This site on an mRNA interferase from candidate-phyla bacteria poses a mixed chemical problem. It is built largely from loops, where hydrophobic side chains lie among basic residues and exposed backbone groups, so a binder must cover greasy surface without leaving buried polar atoms unpaired.

Target sequence: MEIKRGEVYTVDLIEKDAKGMEISKKRPAVVVQADEWNKRLPSTIVVPTTSYRPTYVSAGTVVLGEGEINLEKDSTLLFSQMRSIDKGRLEKRVGKVSAGKMKEIDKALSLTLGLTPLD

Starting minibinder, 92 residues: MTYQEYLEFKRELFELVLNNPEFQKYMGIILEKNSDGDLYDLVLEYAMFKVIEAASKVRKEKMSEKEAKEVGKEYIEEIVEAAKELAEELSQ

Computed backbone of the complex, before any changes:
Amino acid sequence: MEIKRGEVYTVDLIEKDAKGMEISKKRPAVVVQADEWNKRLPSTIVVPTTSYRPTYVSAGTVVLGEGEINLEKDSTLLFSQMRSIDKGRLEKRVGKVSAGKMKEIDKALSLTLGLTPLD
Amino acid sequence: MTYQEYLEFKRELFELVLNNPEFQKYMGIILEKNSDGDLYDLVLEYAMFKVIEAASKVRKEKMSEKEAKEVGKEYIEEIVEAAKELAEELSQ
Repeated sequence: MEIKRGEVYTVDLIEKDAKGMEISKKRPAVVVQADEWNKRLPSTIVVPTTSYRPTYVSAGTVVLGEGEINLEKDSTLLFSQMRSIDKGRLEKRVGKVSAGKMKEIDKALSLTLGLTPLD
Repeated sequence: MTYQEYLEFKRELFELVLNNPEFQKYMGIILEKNSDGDLYDLVLEYAMFKVIEAASKVRKEKMSEKEAKEVGKEYIEEIVEAAKELAEELSQ
């Protein structure tokens, strides 16, 4: 299966609960790795989602709206939690972000990685 | 300010946020009340981007060291207040 940058998948993530035990969590995540590498590597790079709350919006915040892709609720991208994952961990394709949303994501990635200052 | 000075201001301001005793208190409450960590991560990422906003403002407006410290203080207060509001909501 060919995975493309800007596509959103449900991803099975391993996280720790309050007791430090590993648990499996499934949540939407956006593929941000370039397609040249998506074609060649067994892994990709994703940015996971978390709950959207309007109070916590800033210059780098990117929200995936319910009406933009097939999500159950509005979600905020967690750029600080971007990670490399095996492609086998990508489950259901939810959709693909718009070109405009991808520009917001690119800006947030650059800010998160320290590549550019905020305009 | 040079780009190197911008990076240094950003790093220092973020350290001040993370080491702020009130911030630590409220983030601890958030993590305790929301055990999957989603809300903790949300507020932390918000704080990171607010620090970037502060650093960009200082750079763009070519602020003096004194003016930059005042902006940093304002942003720390805003970030801490945001964490406090969520901690209080989760404690109700």

All structures and binding effects described here come from computation, and none has been measured. Each variant is compared with the template, the best design so far, from which it is made. Changed positions always belong to the binder.

## Variant 1: positions 35, 45 and 46

Q: Loop residue S35 grazes target D17 and A18. In helix 3, E45 hydrogen-bonds to target F79 and S80, and Y46 lies against target Y56, V57 and S58. What follows from S to Q at position 35, E to W at position 45 and Y to P at position 46?

A: The combination is computed to be unfavorable. No reliable bound arrangement emerges. Tryptophan cannot reproduce the carboxylate's hydrogen bonds and proline tends to break helices, so either could contribute.

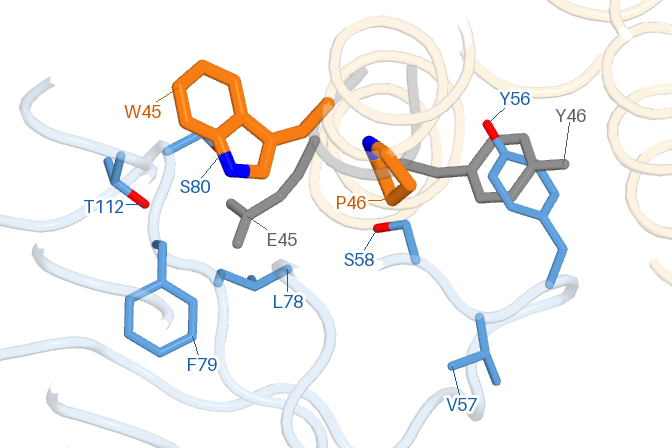
E to W at position 45 and Y to P at position 46 near target Y56, F79 and S80, with old side chains gray, new ones orange and target residues blue. Here and below, any dashes link polar atoms that lie close in one sampled model; the text follows the consensus of the predictions, so the two can differ.

## Variant 2: position 50

Q: K50, in helix 3, rests against target S58. What does K to R at position 50 do?

A: The prediction is essentially unchanged, and the template stays. Arginine also meets target S58, suggesting that either long, basic side chain serves.

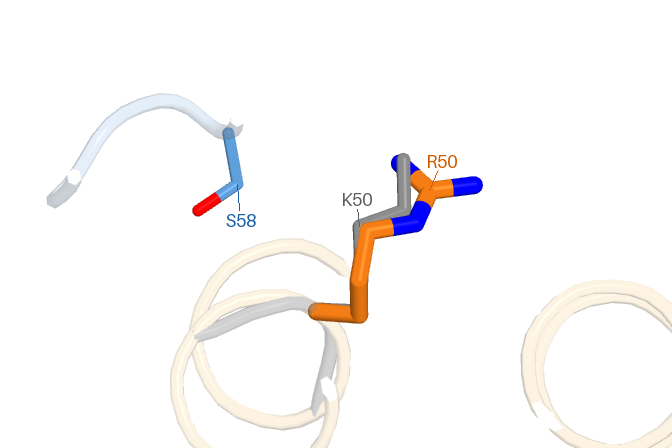
K to R at position 50, beside target S58.

## Variant 3: positions 39, 42 and 53

Q: Along helix 3, L39 touches target R53, L42 contacts target T50, R53, Y56 and T76, and E53 meets target L118 and the A59 backbone. How do L to K at position 39, L to F at position 42 and E to I at position 53 fare?

A: Together they are computed to be neutral and are not kept. K39 and F42 both reach target Y52, and F42 adds target P54 and L78, while I53 loses the hydrogen bond to target A59. Gains and losses may cancel.

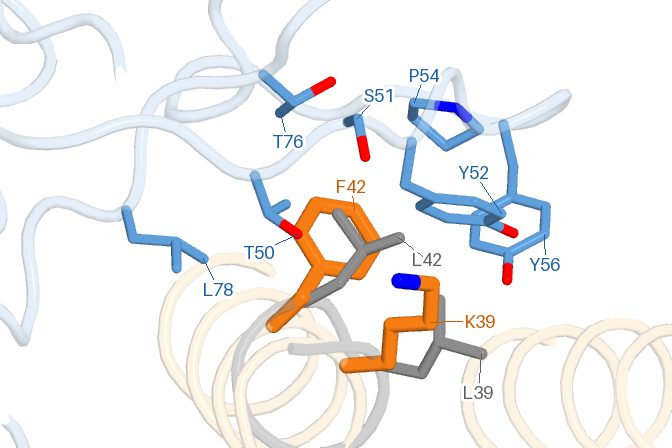
L to F at position 42 and L to K at position 39, near target Y52, Y56 and L78.

## Variant 4: position 56

Q: Binder S56, in helix 3, touches target L118 and hydrogen-bonds to its backbone. What comes of S to A at position 56?

A: Neither gain nor loss is predicted, so serine stays. Alanine makes no lasting target contact, which suggests that the serine's bond adds little over bonding to water.

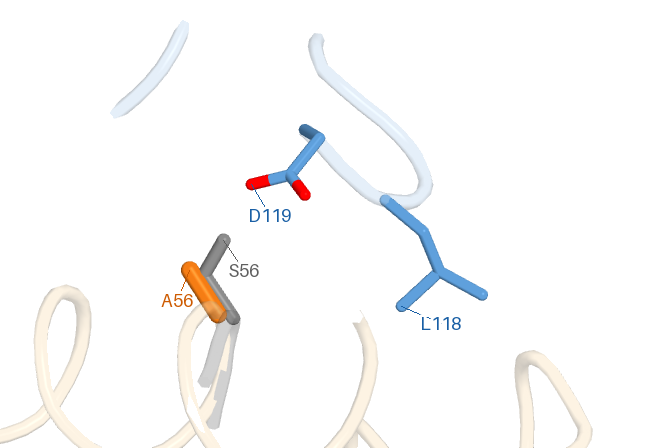
S to A at position 56, near target L118 and D119.

## Variant 5: position 10

Q: K10, in helix 1, only brushes target G114. What is the effect of K to L at position 10?

A: A large predicted gain makes this the new template. Leucine has no persistent target contact, but elsewhere binder D41 hydrogen-bonds to target Q81, M48 reaches target T112 and R59 meets target P117. Leucine may help the binder's helices settle, although its own contacts do not explain the result.

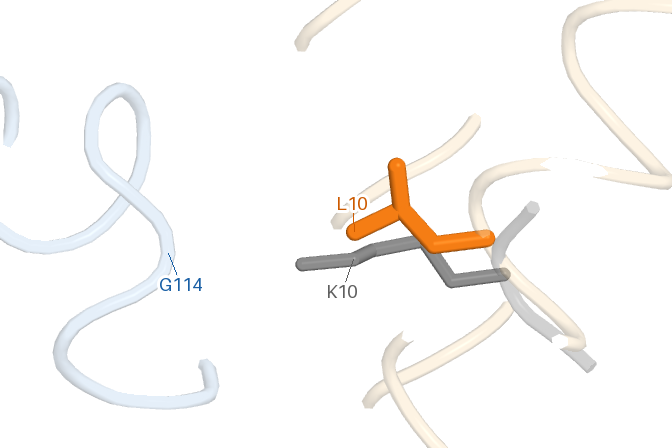
K to L at position 10, near target G114.

## Variant 6: positions 49, 53 and 59

Q: In helix 3, F49 sits against target G60, F79 and L111, E53 against target L118, and R59 against target P117. What happens with F to L at position 49, E to S at position 53 and R to Y at position 59?

A: The set is predicted to destabilize the complex greatly. L49 touches target G60 and T61 but misses F79 and L111, S53 makes only glancing contacts, and Y59 keeps target P117. Lost aromatic packing is a plausible cause, though no change is isolated.

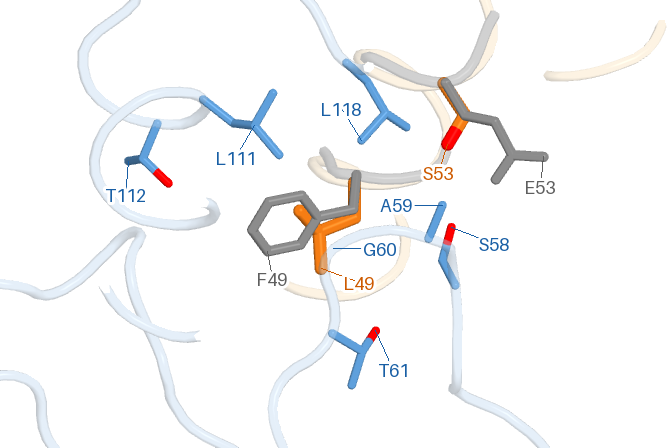
F to L at position 49 and E to S at position 53, near target G60, L111 and L118.

## Variant 7: position 53

Q: Binder E53 lies against target L118. How does E to L at position 53 fare alone?

A: It is computed to be strongly unfavorable. Leucine touches target A59 and L118, while binder Y46 loses target V57. These contacts hardly explain so large an effect, especially as isoleucine here belonged to a neutral combination on the earlier template.

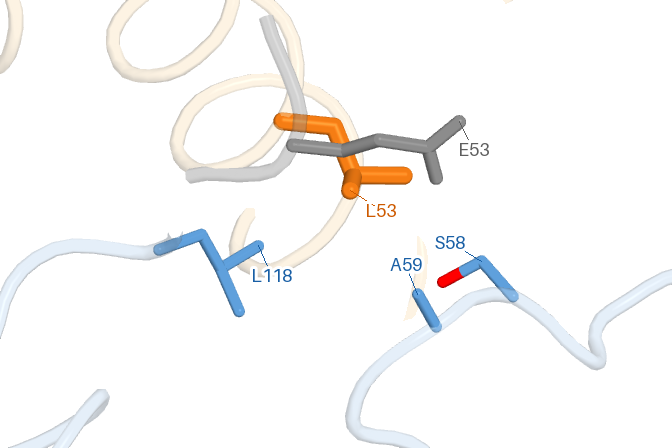
E to L at position 53, near target S58, A59 and L118.

## Variant 8: position 48

Q: M48, in helix 3, spans target S80 and T112. What does M to L at position 48 bring?

A: The result is a large predicted loss. Leucine only skims target S80 and misses T112, and binder I52 loses target L111, although binder R59 gains a salt bridge to target D119. The shorter, branched side chain probably lacks methionine's flexible reach.

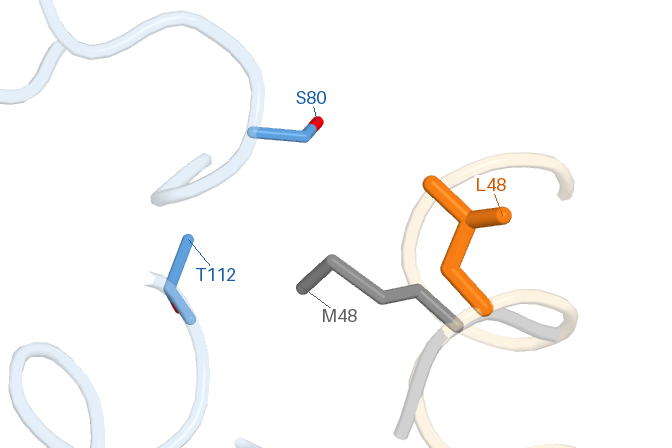
M to L at position 48, near target S80 and T112.

## Variant 9: position 6

Q: Y6, in helix 1, leans on target P117. What follows from Y to F at position 6?

A: This change is predicted to destabilize the complex severely, and the binder cannot be placed with confidence. Only a hydroxyl is removed, so that group appears important, though the contact with target P117 does not reveal why.

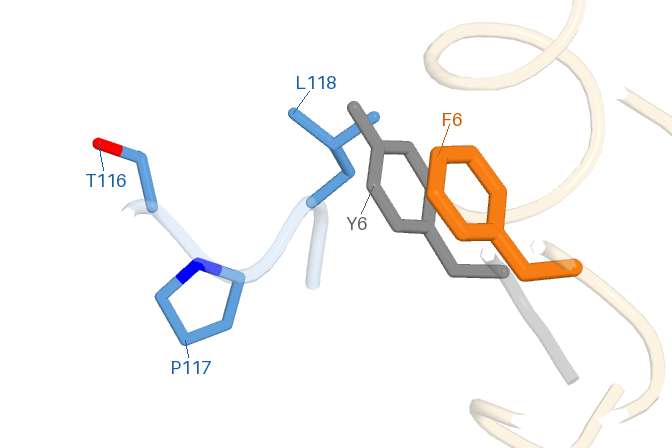
Y to F at position 6, near target T116, P117 and L118.

## Variant 10: position 45

Q: Binder E45 touches target L78 and hydrogen-bonds to the backbone of target F79 and S80 and to the S80 side chain. What about E to R at position 45?

A: A large loss is predicted, with no dependable bound structure. A carboxylate can accept hydrogen bonds from backbone NH groups, whereas arginine is a bulkier donor and probably cannot satisfy this loop.

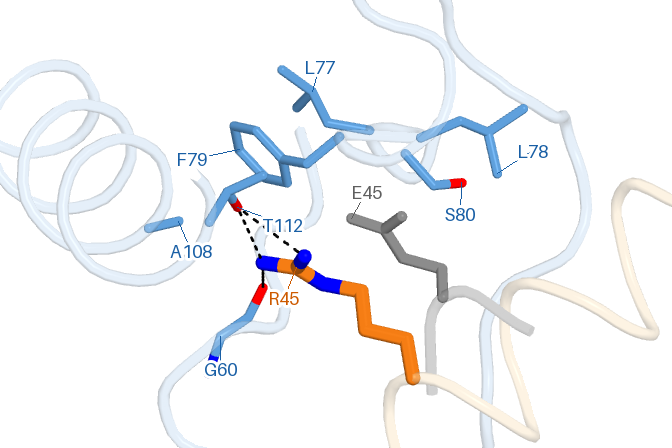
E to R at position 45, near target L78, F79 and S80.

## Variant 11: position 38

Q: D38, early in helix 3, forms salt bridges with target K25 and R27, and its backbone bonds to target T50. How does D to Y at position 38 compare?

A: It is computed to be highly unfavorable. Tyrosine hydrogen-bonds to target E15 and touches target R27, L78 and Q81, but the salt bridges vanish and binder Y6 loses target P117. Added packing seems a poor substitute for a negative charge at this basic patch.

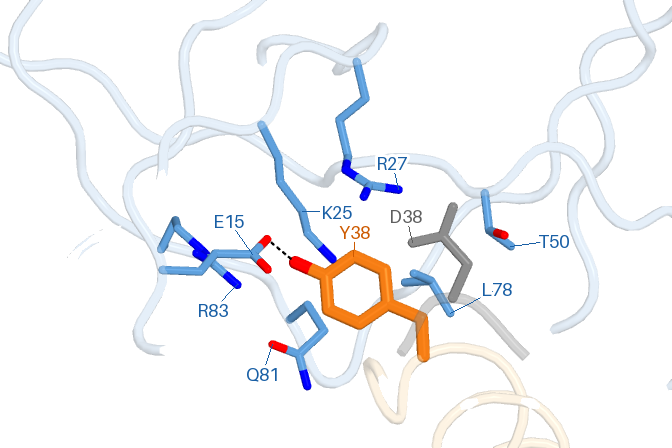
D to Y at position 38, near target E15, K25, R27 and Q81.

## Variant 12: position 3

Q: Y3, in helix 1, hydrogen-bonds to the backbone of target G114 and T116 and lies against target T116 and P117. What does Y to F at position 3 do?

A: The change is computed to be favorable and joins the template. Phenylalanine gives up the hydrogen bonds but lies along target G114, L115, T116 and P117. With no hydroxyl to position, the ring may fit this stretch more closely.

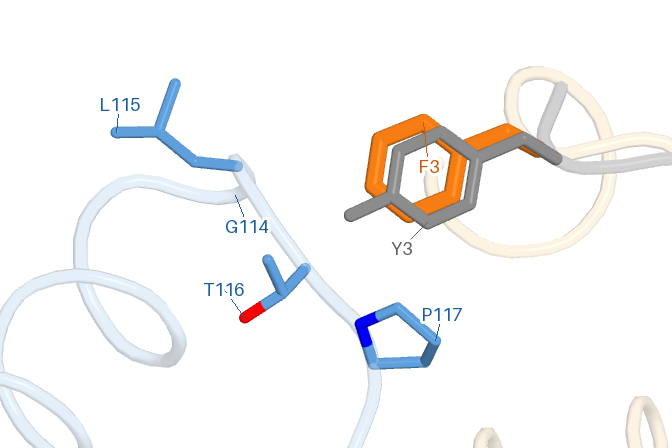
Y to F at position 3, beside target G114 through P117.

## Variant 13: positions 10, 26 and 34

Q: L10 in helix 1, Y26 in helix 2 and loop residue N34 all lack sustained target contact. What comes of L to R at position 10, Y to H at position 26 and N to E at position 34?

A: The trio is predicted to stabilize the complex, and all three enter the template. R10 hydrogen-bonds to the backbone of target L111 and T112, while H26 and E34 make no regular contact. Arginine may cap carbonyls at the end of the target helix, which the original lysine did not engage, but its share of the gain is not isolated.

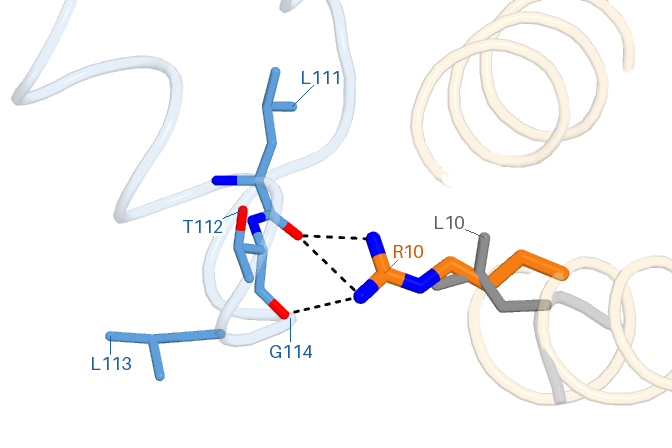
L to R at position 10, near target L111 through G114.

## Variant 14: position 36

Q: Loop residue D36 hydrogen-bonds through its backbone to target K25. What is the effect of D to A at position 36?

A: Predicted binding is about the same, and the template stands. Alanine keeps that backbone bond, which probably explains why the side chain matters little.

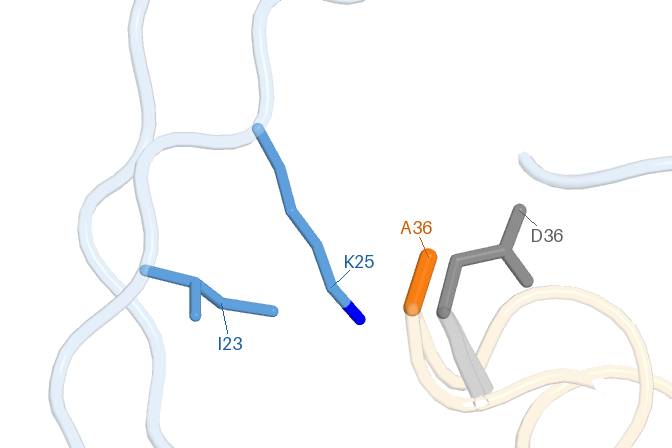
D to A at position 36, near target I23 and K25.

## Variant 15: positions 45, 48 and 49

Q: Binder E45 bonds to target F79 and S80, M48 touches target S80 and T112, and F49 meets target G60, F79 and L111. How do E to S at position 45, M to Q at position 48 and F to H at position 49 fare?

A: They give a predicted loss. S45 scarcely reaches target L77 and L78. Q48 hydrogen-bonds to target S80, and H49 to the target A59 backbone, but their contacts with target F79, L111 and T112 are gone. The new bonds apparently cannot replace the carboxylate network and nonpolar packing.

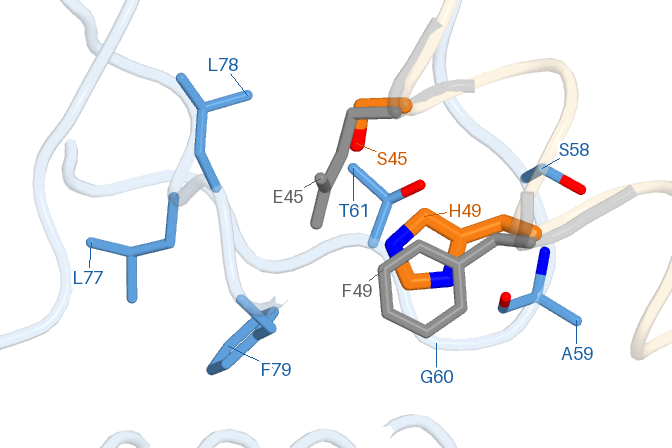
F to H at position 49 and E to S at position 45, near target A59, G60, L78 and F79.

## Variant 16: positions 7, 39 and 42

Q: L7, in helix 1, touches target G114, L39 touches target R53, and L42 sits among target T50, R53, Y56 and T76. What happens with L to I at position 7, L to Y at position 39 and L to K at position 42?

A: This set is computed to be unfavorable. I7 and Y39 keep the same partners. K42 retains target T50 and hydrogen-bonds to target S51, but leaves the other three. A charge in this hydrophobic contact may be responsible, though the accompanying changes could contribute.

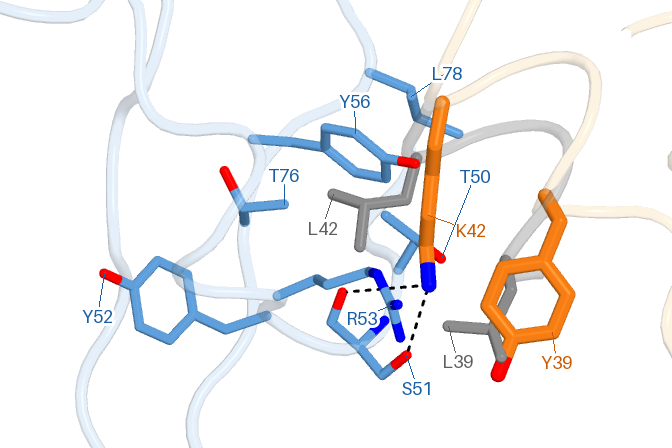
L to K at position 42 and L to Y at position 39, near target T50, S51, R53 and Y56.

## What the target asks of a binder

The best design is variant 13, a large predicted gain over the start. It carries Y to F at position 3, K to R at position 10 (by way of leucine), Y to H at position 26 and N to E at position 34.

Final sequence: MTFQEYLEFRRELFELVLNNPEFQKHMGIILEKESDGDLYDLVLEYAMFKVIEAASKVRKEKMSEKEAKEVGKEYIEEIVEAAKELAEELSQ

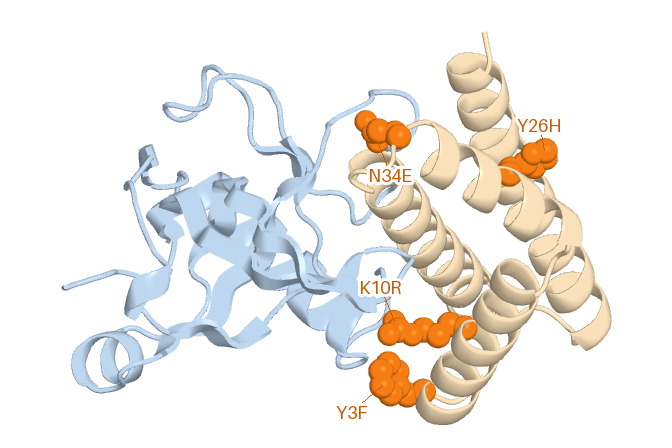
The whole final complex, with the target pale blue, the binder pale orange and side chains that differ from the start as orange spheres.

The predictions favor an interface carried by binder helix 3, with two acidic anchors: D38 for target K25 and R27, and E45 for the target F79 and S80 loop. They also favor flexible methionine at position 48 and glutamate over leucine at position 53. Combined changes suggest, less firmly, a hydrophobic residue at position 42 and phenylalanine at position 49.

In helix 1, the predictions favor phenylalanine at position 3 but tyrosine at position 6, so each hydroxyl needs judging in its own setting. At position 10, leucine outperforms lysine, and the best design uses arginine to reach the target backbone. Binder positions 36, 50 and 56 tolerate the changes tried.

The models argue against removing the acidic anchors, shortening the central hydrophobic side chains or making them polar, and probably against proline within helix 3. New contacts alone do not assure a predicted gain.